# Substitutions in a nanobody designed against an Actinomyces DUF6440 protein

The target was a DUF6440 domain-containing protein from Actinomyces, possibly a single domain of it.

Target sequence: MFKRKNKTATNDRFETVSRGRVPGTTIQDVVLRDRQTGVCYLLTSWGYGTGLSPLLDAEGKPVVLDDKPATTR

Starting nanobody, numbered sequentially along the chain: QVQLVESGGGLVQAGGSLRLSCAASGFTLSDNYTRWYRQAPGKEREWVAAISADDDSTYYADSVKGRFTISRDNAKNTVYLQMNSLKPEDTAVYYCNVLKFDSGIGLKAYWGQGTQVTVSA

Structure prediction before any mutation:
Amino acid sequence: MFKRKNKTATNDRFETVSRGRVPGTTIQDVVLRDRQTGVCYLLTSWGYGTGLSPLLDAEGKPVVLDDKPATTR
Amino acid sequence: QVQLVESGGGLVQAGGSLRLSCAASGFTLSDNYTRWYRQAPGKEREWVAAISADDDSTYYADSVKGRFTISRDNAKNTVYLQMNSLKPEDTAVYYCNVLKFDSGIGLKAYWGQGTQVTVSA
């Protein structure tokens, strides 16, 4: 997957929150956010394999990232 | 080791300008969603601005829109907050925040120590 520099992306529903790699491997982890709902997803890739899952907290609920986050209590 | 260091705060008269810096070490800022928050005395911490990873989309709180600009210099691994037309209401400690995913931890917020901005009438 190559990086785009164009600000008018053809499919801009999702944005990247965090991009990284599992240390000592070629496995890449990308956290995506749905701009409309704030729901986050984990995209993992290695070689030609790719997996996508909702990003879940310890209680098994989807992580939601507000694009106007208020201070938490 | 992830570290964020804010700088550039100070005392400025209303109508003036300041540029805050958030220098990162131990990770690449352009790979991570970066935010500015502020906290005035006796108030809750509030979100100010954000810059997205990769595509450099920027977001602002209504109270600062048109006056503040968030930007990133990837070569210096640094995020900036240019603050123009400052008002006494902008007086606060300003914090840099990064959201970073680590496979062993999950998605975690990392905070700098903050830099004081004081706007006098």
């Amino acid at each position: 997957m190559f990086k785009r520099k164009n600000k008018t992306a053809t499919n801009d529903r999702f944005e990247t929150v965090s991009r990284g790699r599992v240390p000592g491997t070629t496995i890449q982890d990308v956290v995506l956010r749905d701009r409309q709902t704030g729901v986050c997803y984990l995209l993992t890739s290695w070689g030609y394999g790719t997996g996508l899952s909702p990003l879940l907290d310890a209680e098994g609920k989807p992580v939601v990232l507000d694009d106007k986050p208020a201070t938490t209590r | 080791q992830v570290q964020l260091v804010e700088s550039g705060g100070g005392l400025v008269q209303a109508g003036g300008s300041l540029r805050l810096s958030c220098a990162a070490s131990g990770f690449t800022l352009s790979d991570n969603y970066t935010r500015w928050y502020r906290q005035a005395p006796g108030k809750e911490r509030e979100w100010v601005a954000a810059i997205s990873a990769d595509d450099d989309s920027t977001y602002y709180a209504d109270s600062v829109k048109g006056r503040f600009t968030i930007s990133r210099d990837n070569a210096k691994n640094t995020v900036y907050l240019q603050m123009n037309s400052l008002k006494p209401e902008d007086t606060a400690v300003y914090y840099c925040n990064v959201l970073k995913f680590d496979s062993g931890i999950g998605l975690k917020a990392y905070w700098g120590q903050g830099t004081q901005v004081t706007v006098s009438a």

All structures and binding effects described here were computed, not measured.

## 1. S52T, D55L and F101L

Together, S52T, D55L and F101L were expected to hurt binding. In the parent sequence, the best design so far, Ser52 hydrogen-bonded to target Glu15, Asp55 formed a salt bridge with target Arg35, and Phe101 lay against target Asp29, Val31 and Leu42. Leucine cannot form that salt bridge, but the variant had no reliable binding pose to show which change mattered.

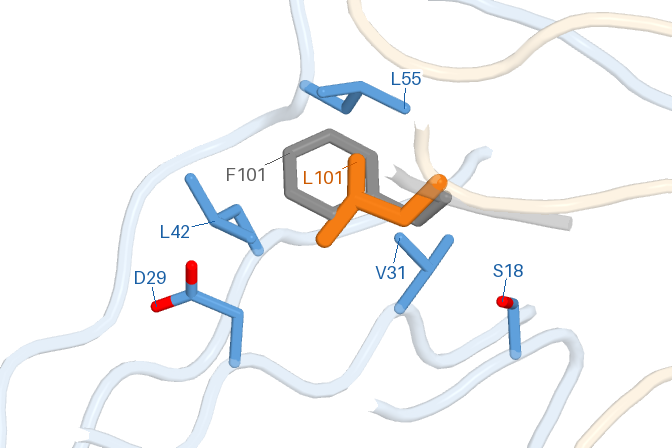
F101L near target Ser18, Asp29, Val31 and Leu42, with the old side chain gray, the new one orange and target residues blue. Throughout, dashed lines are the polar contacts of just the one model drawn; only those that persist from model to model count as bonds in the text.

## 2. D31Q, N32I and Y33H

The CDR1 substitutions D31Q, N32I and Y33H were also expected to hurt. Binder Asp31 and Tyr33 had made backbone-to-backbone hydrogen bonds with target Arg19 and Val17, while Asn32 bonded to target Ser18. Isoleucine has no polar side-chain group and may have disturbed this pairing, although the new geometry was too uncertain to tell.

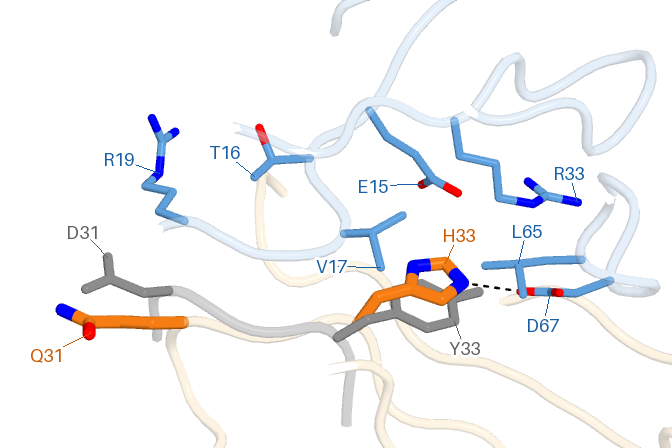
Y33H and D31Q near target Glu15, Thr16, Val17 and Arg19.

## 3. Y59D and F101K

Combining Y59D with F101K was expected to hurt badly. Binder Tyr59 had hydrogen-bonded to target Glu15 and Arg35. A shorter, acidic residue might have been repelled by Glu15, and a charged lysine probably suited target Val31 and Leu42 poorly. No dependable pose emerged to test either idea.

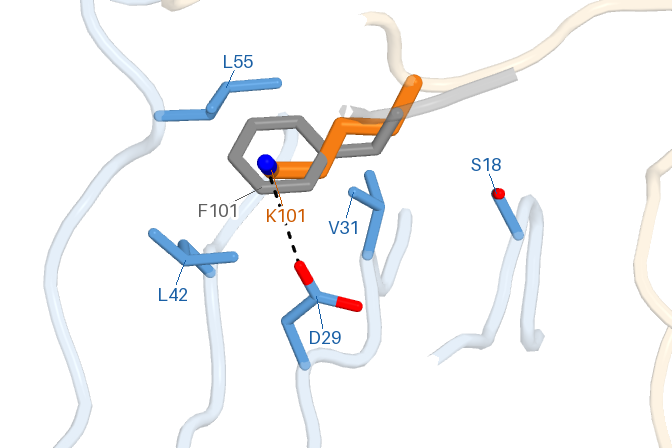
F101K near target Asp29, Val31, Leu42 and Leu55.

## 4. F101L

On its own, F101L was expected to hurt. Besides its side-chain packing, Phe101 in CDR3 had made a backbone hydrogen bond to target Ser18; with leucine, the nanobody could not be placed confidently. Both residues are hydrophobic, so the shape of the ring probably mattered in this parent sequence.

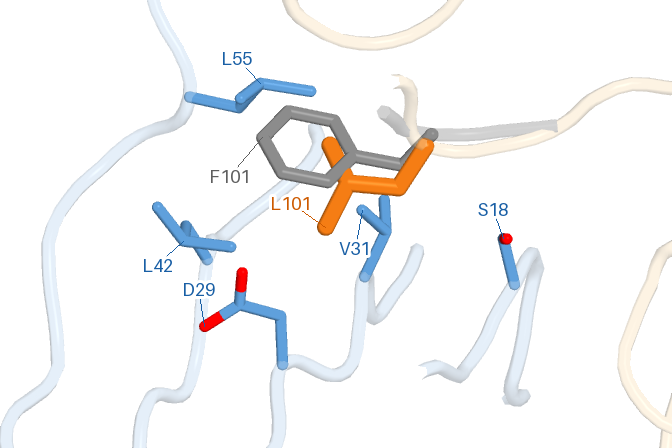
F101L beside target Ser18, Asp29, Val31 and Leu42.

## 5. R35G and S52N

R35G with S52N was expected to make little difference, and the parent sequence was kept. Binder Arg35 had only grazed target Leu65, so glycine gave up little, and Asn52 preserved the hydrogen bond to target Glu15. In a shifted pose, binder Tyr37 bonded to the backbone of target Pro69 and Phe101 reached target Leu55.

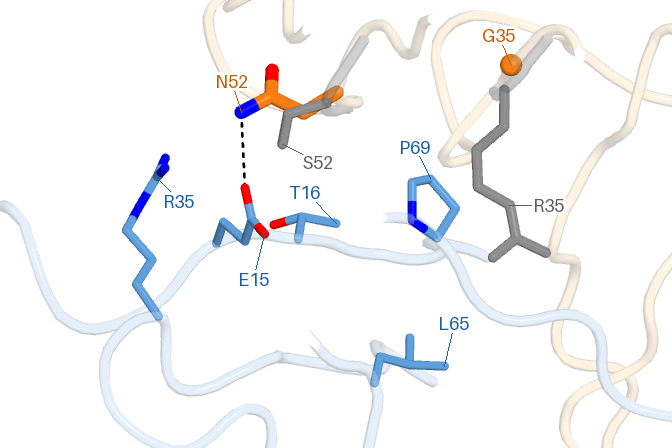
S52N and R35G with target Glu15, Thr16, Leu65 and Pro69.

## 6. S52H and F101H

The substitutions S52H and F101H were expected to hurt. Histidine is bulkier than the serine that had bonded to target Glu15, and more polar than the phenylalanine that had covered target Val31 and Leu42. Either mismatch could have contributed, and the pose remained unresolved.

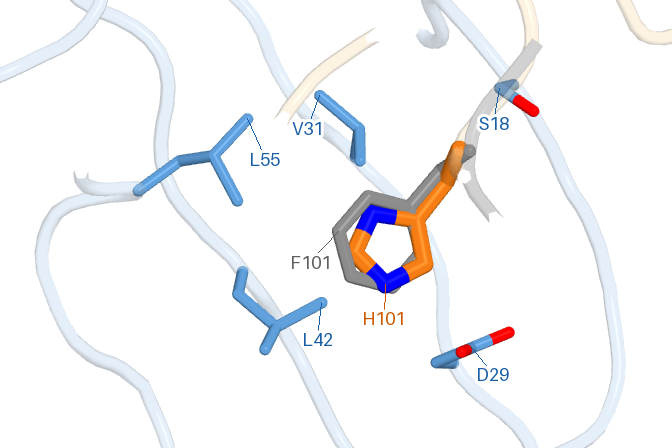
F101H near target Asp29, Val31, Leu42 and Leu55.

## 7. Y33F, D54Y and L107E

Y33F, D54Y and L107E were expected to hurt severely, and yielded no trustworthy pose. Binder Tyr33 and Leu107 had both rested on target Val17, with Leu107 also touching target Leu55. Asp54 had hydrogen-bonded to target Thr16 and paired with target Arg19. Putting a carboxylate against two hydrophobic residues was a plausible cause, but L107E was not tested alone.

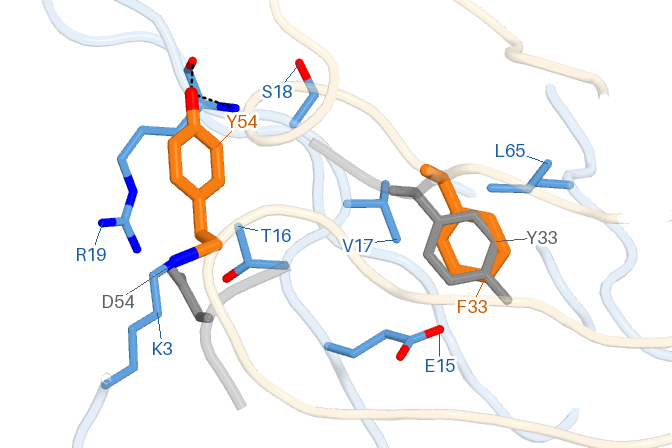
Y33F and D54Y near target Thr16, Val17, Ser18 and Arg19.

## 8. S52N and F101L

Pairing S52N with F101L was expected to hurt. Neither the bond to target Glu15 nor the packing around target Val31 could be confirmed in the uncertain model. Asn52 had been tolerated in step 5, whereas Leu101 had been unfavorable alone, which pointed to the leucine.

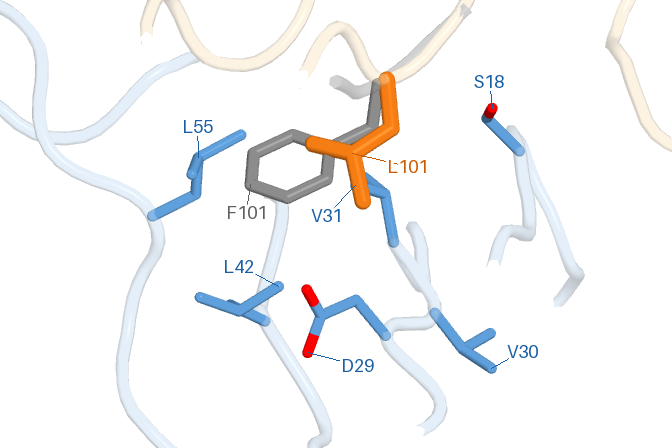
F101L with target Asp29, Val30, Val31 and Leu42.

## 9. R35F, D55W and S57D

R35F, D55W and S57D were expected to leave binding about the same, and were not adopted. Binder Phe35 settled against target Pro69, while Trp55 gave up the salt bridge to target Arg35 and found no stable partner. Asp57, like the serine before it, only brushed that arginine. As the pose moved, target Glu15 exchanged its hydrogen bonds with binder Ser52 and Tyr59 for one with Tyr33, so gains and losses apparently balanced.

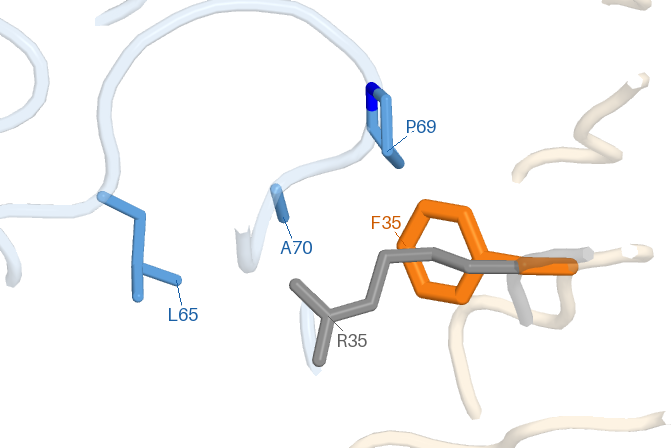
R35F beside target Leu65, Pro69 and Ala70.

## 10. D55E

No appreciable change was expected from D55E, so the parent sequence stayed. The longer side chain lost the salt bridge with target Arg35 and approached the like-charged target Asp12, and binder Ser52 lost its bond to target Glu15. The contacts did not explain why these losses cost so little.

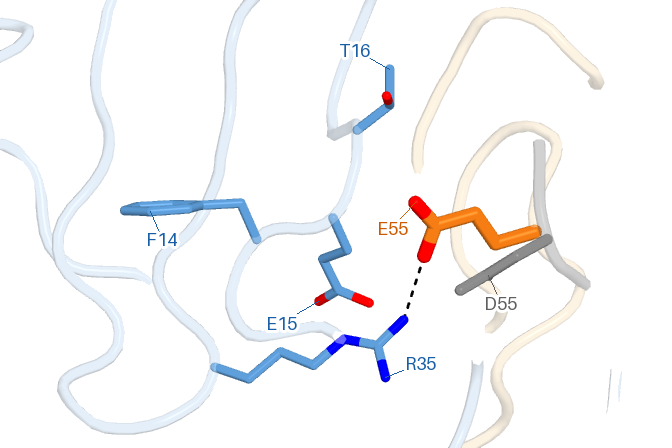
D55E near target Phe14, Glu15, Thr16 and Arg35.

## 11. S52D and F101V

Introducing S52D and F101V was expected to hurt. Aspartate put a negative charge where serine had bonded to the acidic target Glu15, and valine offered target Val31 and Leu42 less surface than phenylalanine. Without a credible pose, both explanations remained conjecture.

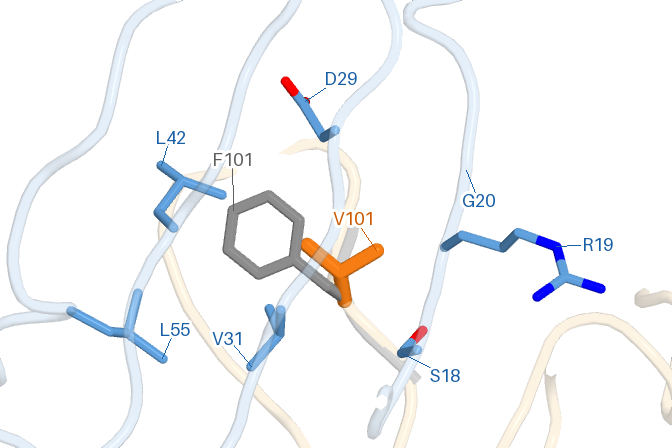
F101V near target Ser18, Asp29, Val31 and Leu42.

## 12. N32H, D54V and F101Y

N32H, D54V and F101Y were expected to help, and this variant became the parent sequence. His32 kept the hydrogen bond to target Ser18. Val54 traded polar bonds with target Thr16 and Arg19 for packing against both. Tyr101 retained the phenylalanine's contacts and added target Leu55, while binder Ser103 came to rest on target Val22. Broader packing may have outweighed the lost salt bridge, though no single substitution could be credited.

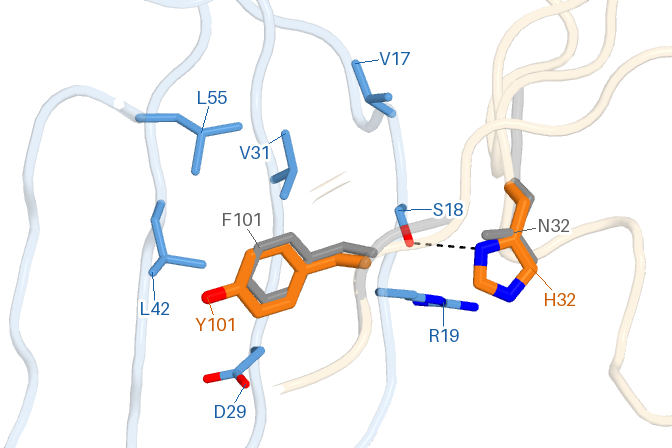
F101Y and N32H with target Ser18, Asp29, Val31, Leu42 and Leu55.

## 13. S103H

The single CDR3 substitution S103H was expected to help and was carried forward. Serine had touched only target Val22. Histidine kept that contact and also packed against and hydrogen-bonded to target Asp29. Its ring, which offers both a flat face and a hydrogen-bond donor, probably suited a site where nonpolar and acidic residues meet.

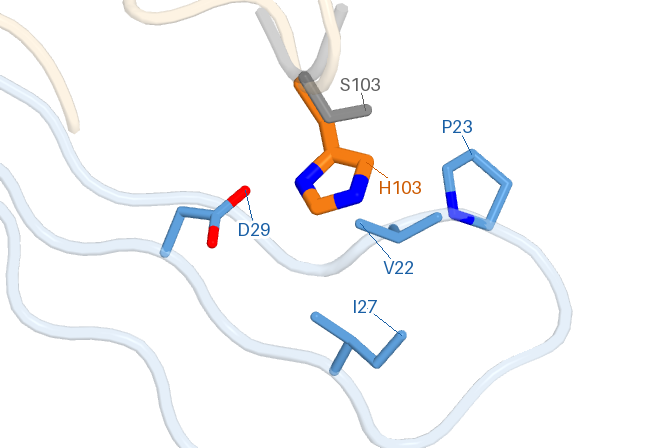
S103H among target Val22, Pro23, Ile27 and Asp29.

## 14. Y33R and D55E

Y33R and D55E were expected to help, and both entered the parent sequence. Binder Arg33 kept the tyrosine's backbone bond and packing with target Val17, reached target Leu65, and formed salt bridges with target Glu15 and Asp67, despite lying near the target's own Arg33. Glu55 left target Arg35 to lie along target Glu15 and Thr16, hydrogen-bonding to the latter. Binder Tyr37 gained a bond to the backbone of target Asp67, while Ser52 lost its bonds to target Glu15 and Thr16.

Because D55E alone had been neutral, the arginine was the likelier contributor. However, the parent had changed since then and Glu55 now made different contacts.

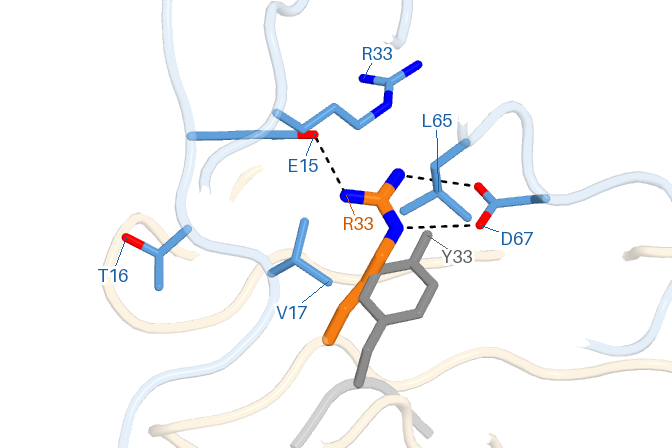
Y33R with target Glu15, Val17, Arg33, Leu65 and Asp67.

## 15. V54E and I105R

V54E together with I105R was expected to hurt. Glu54 formed a salt bridge with target Arg19 but gave up the valine's packing on target Thr16 and Arg19. Binder position 105 had no persistent contact before or after. Elsewhere, binder Arg35 and Tyr37 lost contacts with target Asp67, and His103 stopped packing against target Asp29. One new charge pair apparently did not repay these losses.

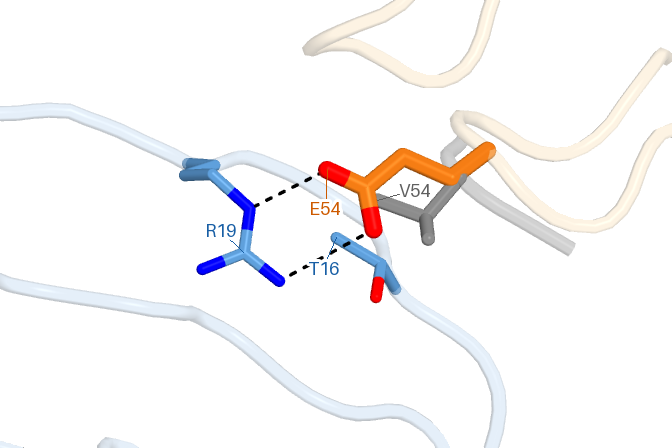
V54E beside target Thr16 and Arg19.

## 16. S57Q and Y101G

S57Q and Y101G were expected to have little net effect, and the parent sequence was retained. Gln57 lost the serine's hydrogen bond to target Arg35. Gly101 kept the backbone bond to target Ser18 but none of the ring's packing, and binder His103 left target Val22 and Asp29. In exchange, binder Ile105 met target Asp57 and Ala58, and Gly106 paired backbones with target Leu56. Glycine's flexibility may have allowed CDR3 a compensating arrangement, so the ring was not indispensable in this setting.

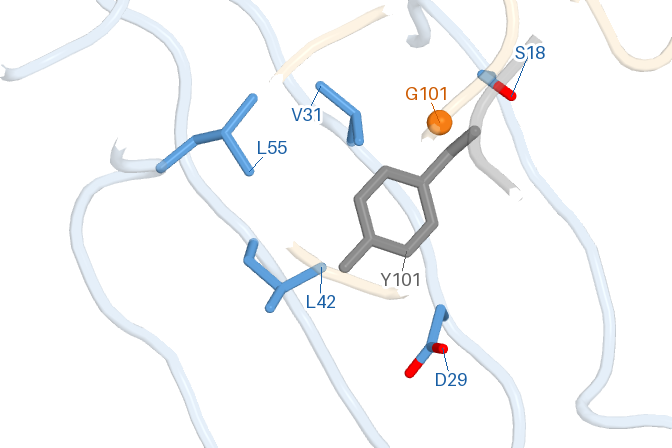
Y101G near target Ser18, Asp29, Val31 and Leu42.

## What the target favors

The best design came from step 14 and carried N32H, Y33R, D54V, D55E, F101Y and S103H. It was predicted to bind far better than the starting nanobody, with moderate confidence in its interface.

Final sequence: QVQLVESGGGLVQAGGSLRLSCAASGFTLSDHRTRWYRQAPGKEREWVAAISAVEDSTYYADSVKGRFTISRDNAKNTVYLQMNSLKPEDTAVYYCNVLKYDHGIGLKAYWGQGTQVTVSA

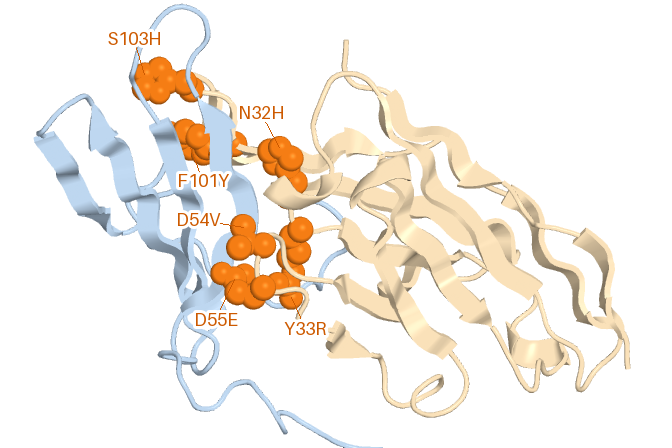
The final complex, with the target pale blue, the binder pale orange and the substituted side chains as orange spheres.

The predictions favored a binder that followed the target strand from Glu15 to Arg19, with backbone hydrogen bonds from binder positions 31, 33, 53 and 101. Around these, the preferred design placed Arg33 between target Glu15 and Asp67, Val54 and Glu55 against target Thr16, and hydrogen-bonding side chains at 32 and 59. In CDR3 it used leucines at 99 and 107 to cover target Val17, an aromatic ring at 101 over target Val31 and Leu42, and histidine at 103 beside target Val22 and Asp29.

The predictions argued against leucine at 101 and, less directly, against valine, histidine or lysine there; glycine was tolerated in a variant that made other CDR3 contacts. Acidic residues at 52, 59 and 107 appeared only in unfavorable combinations, as did the exchange of packing at 54 for a salt bridge. Polar contacts seemed most useful when they added to existing packing.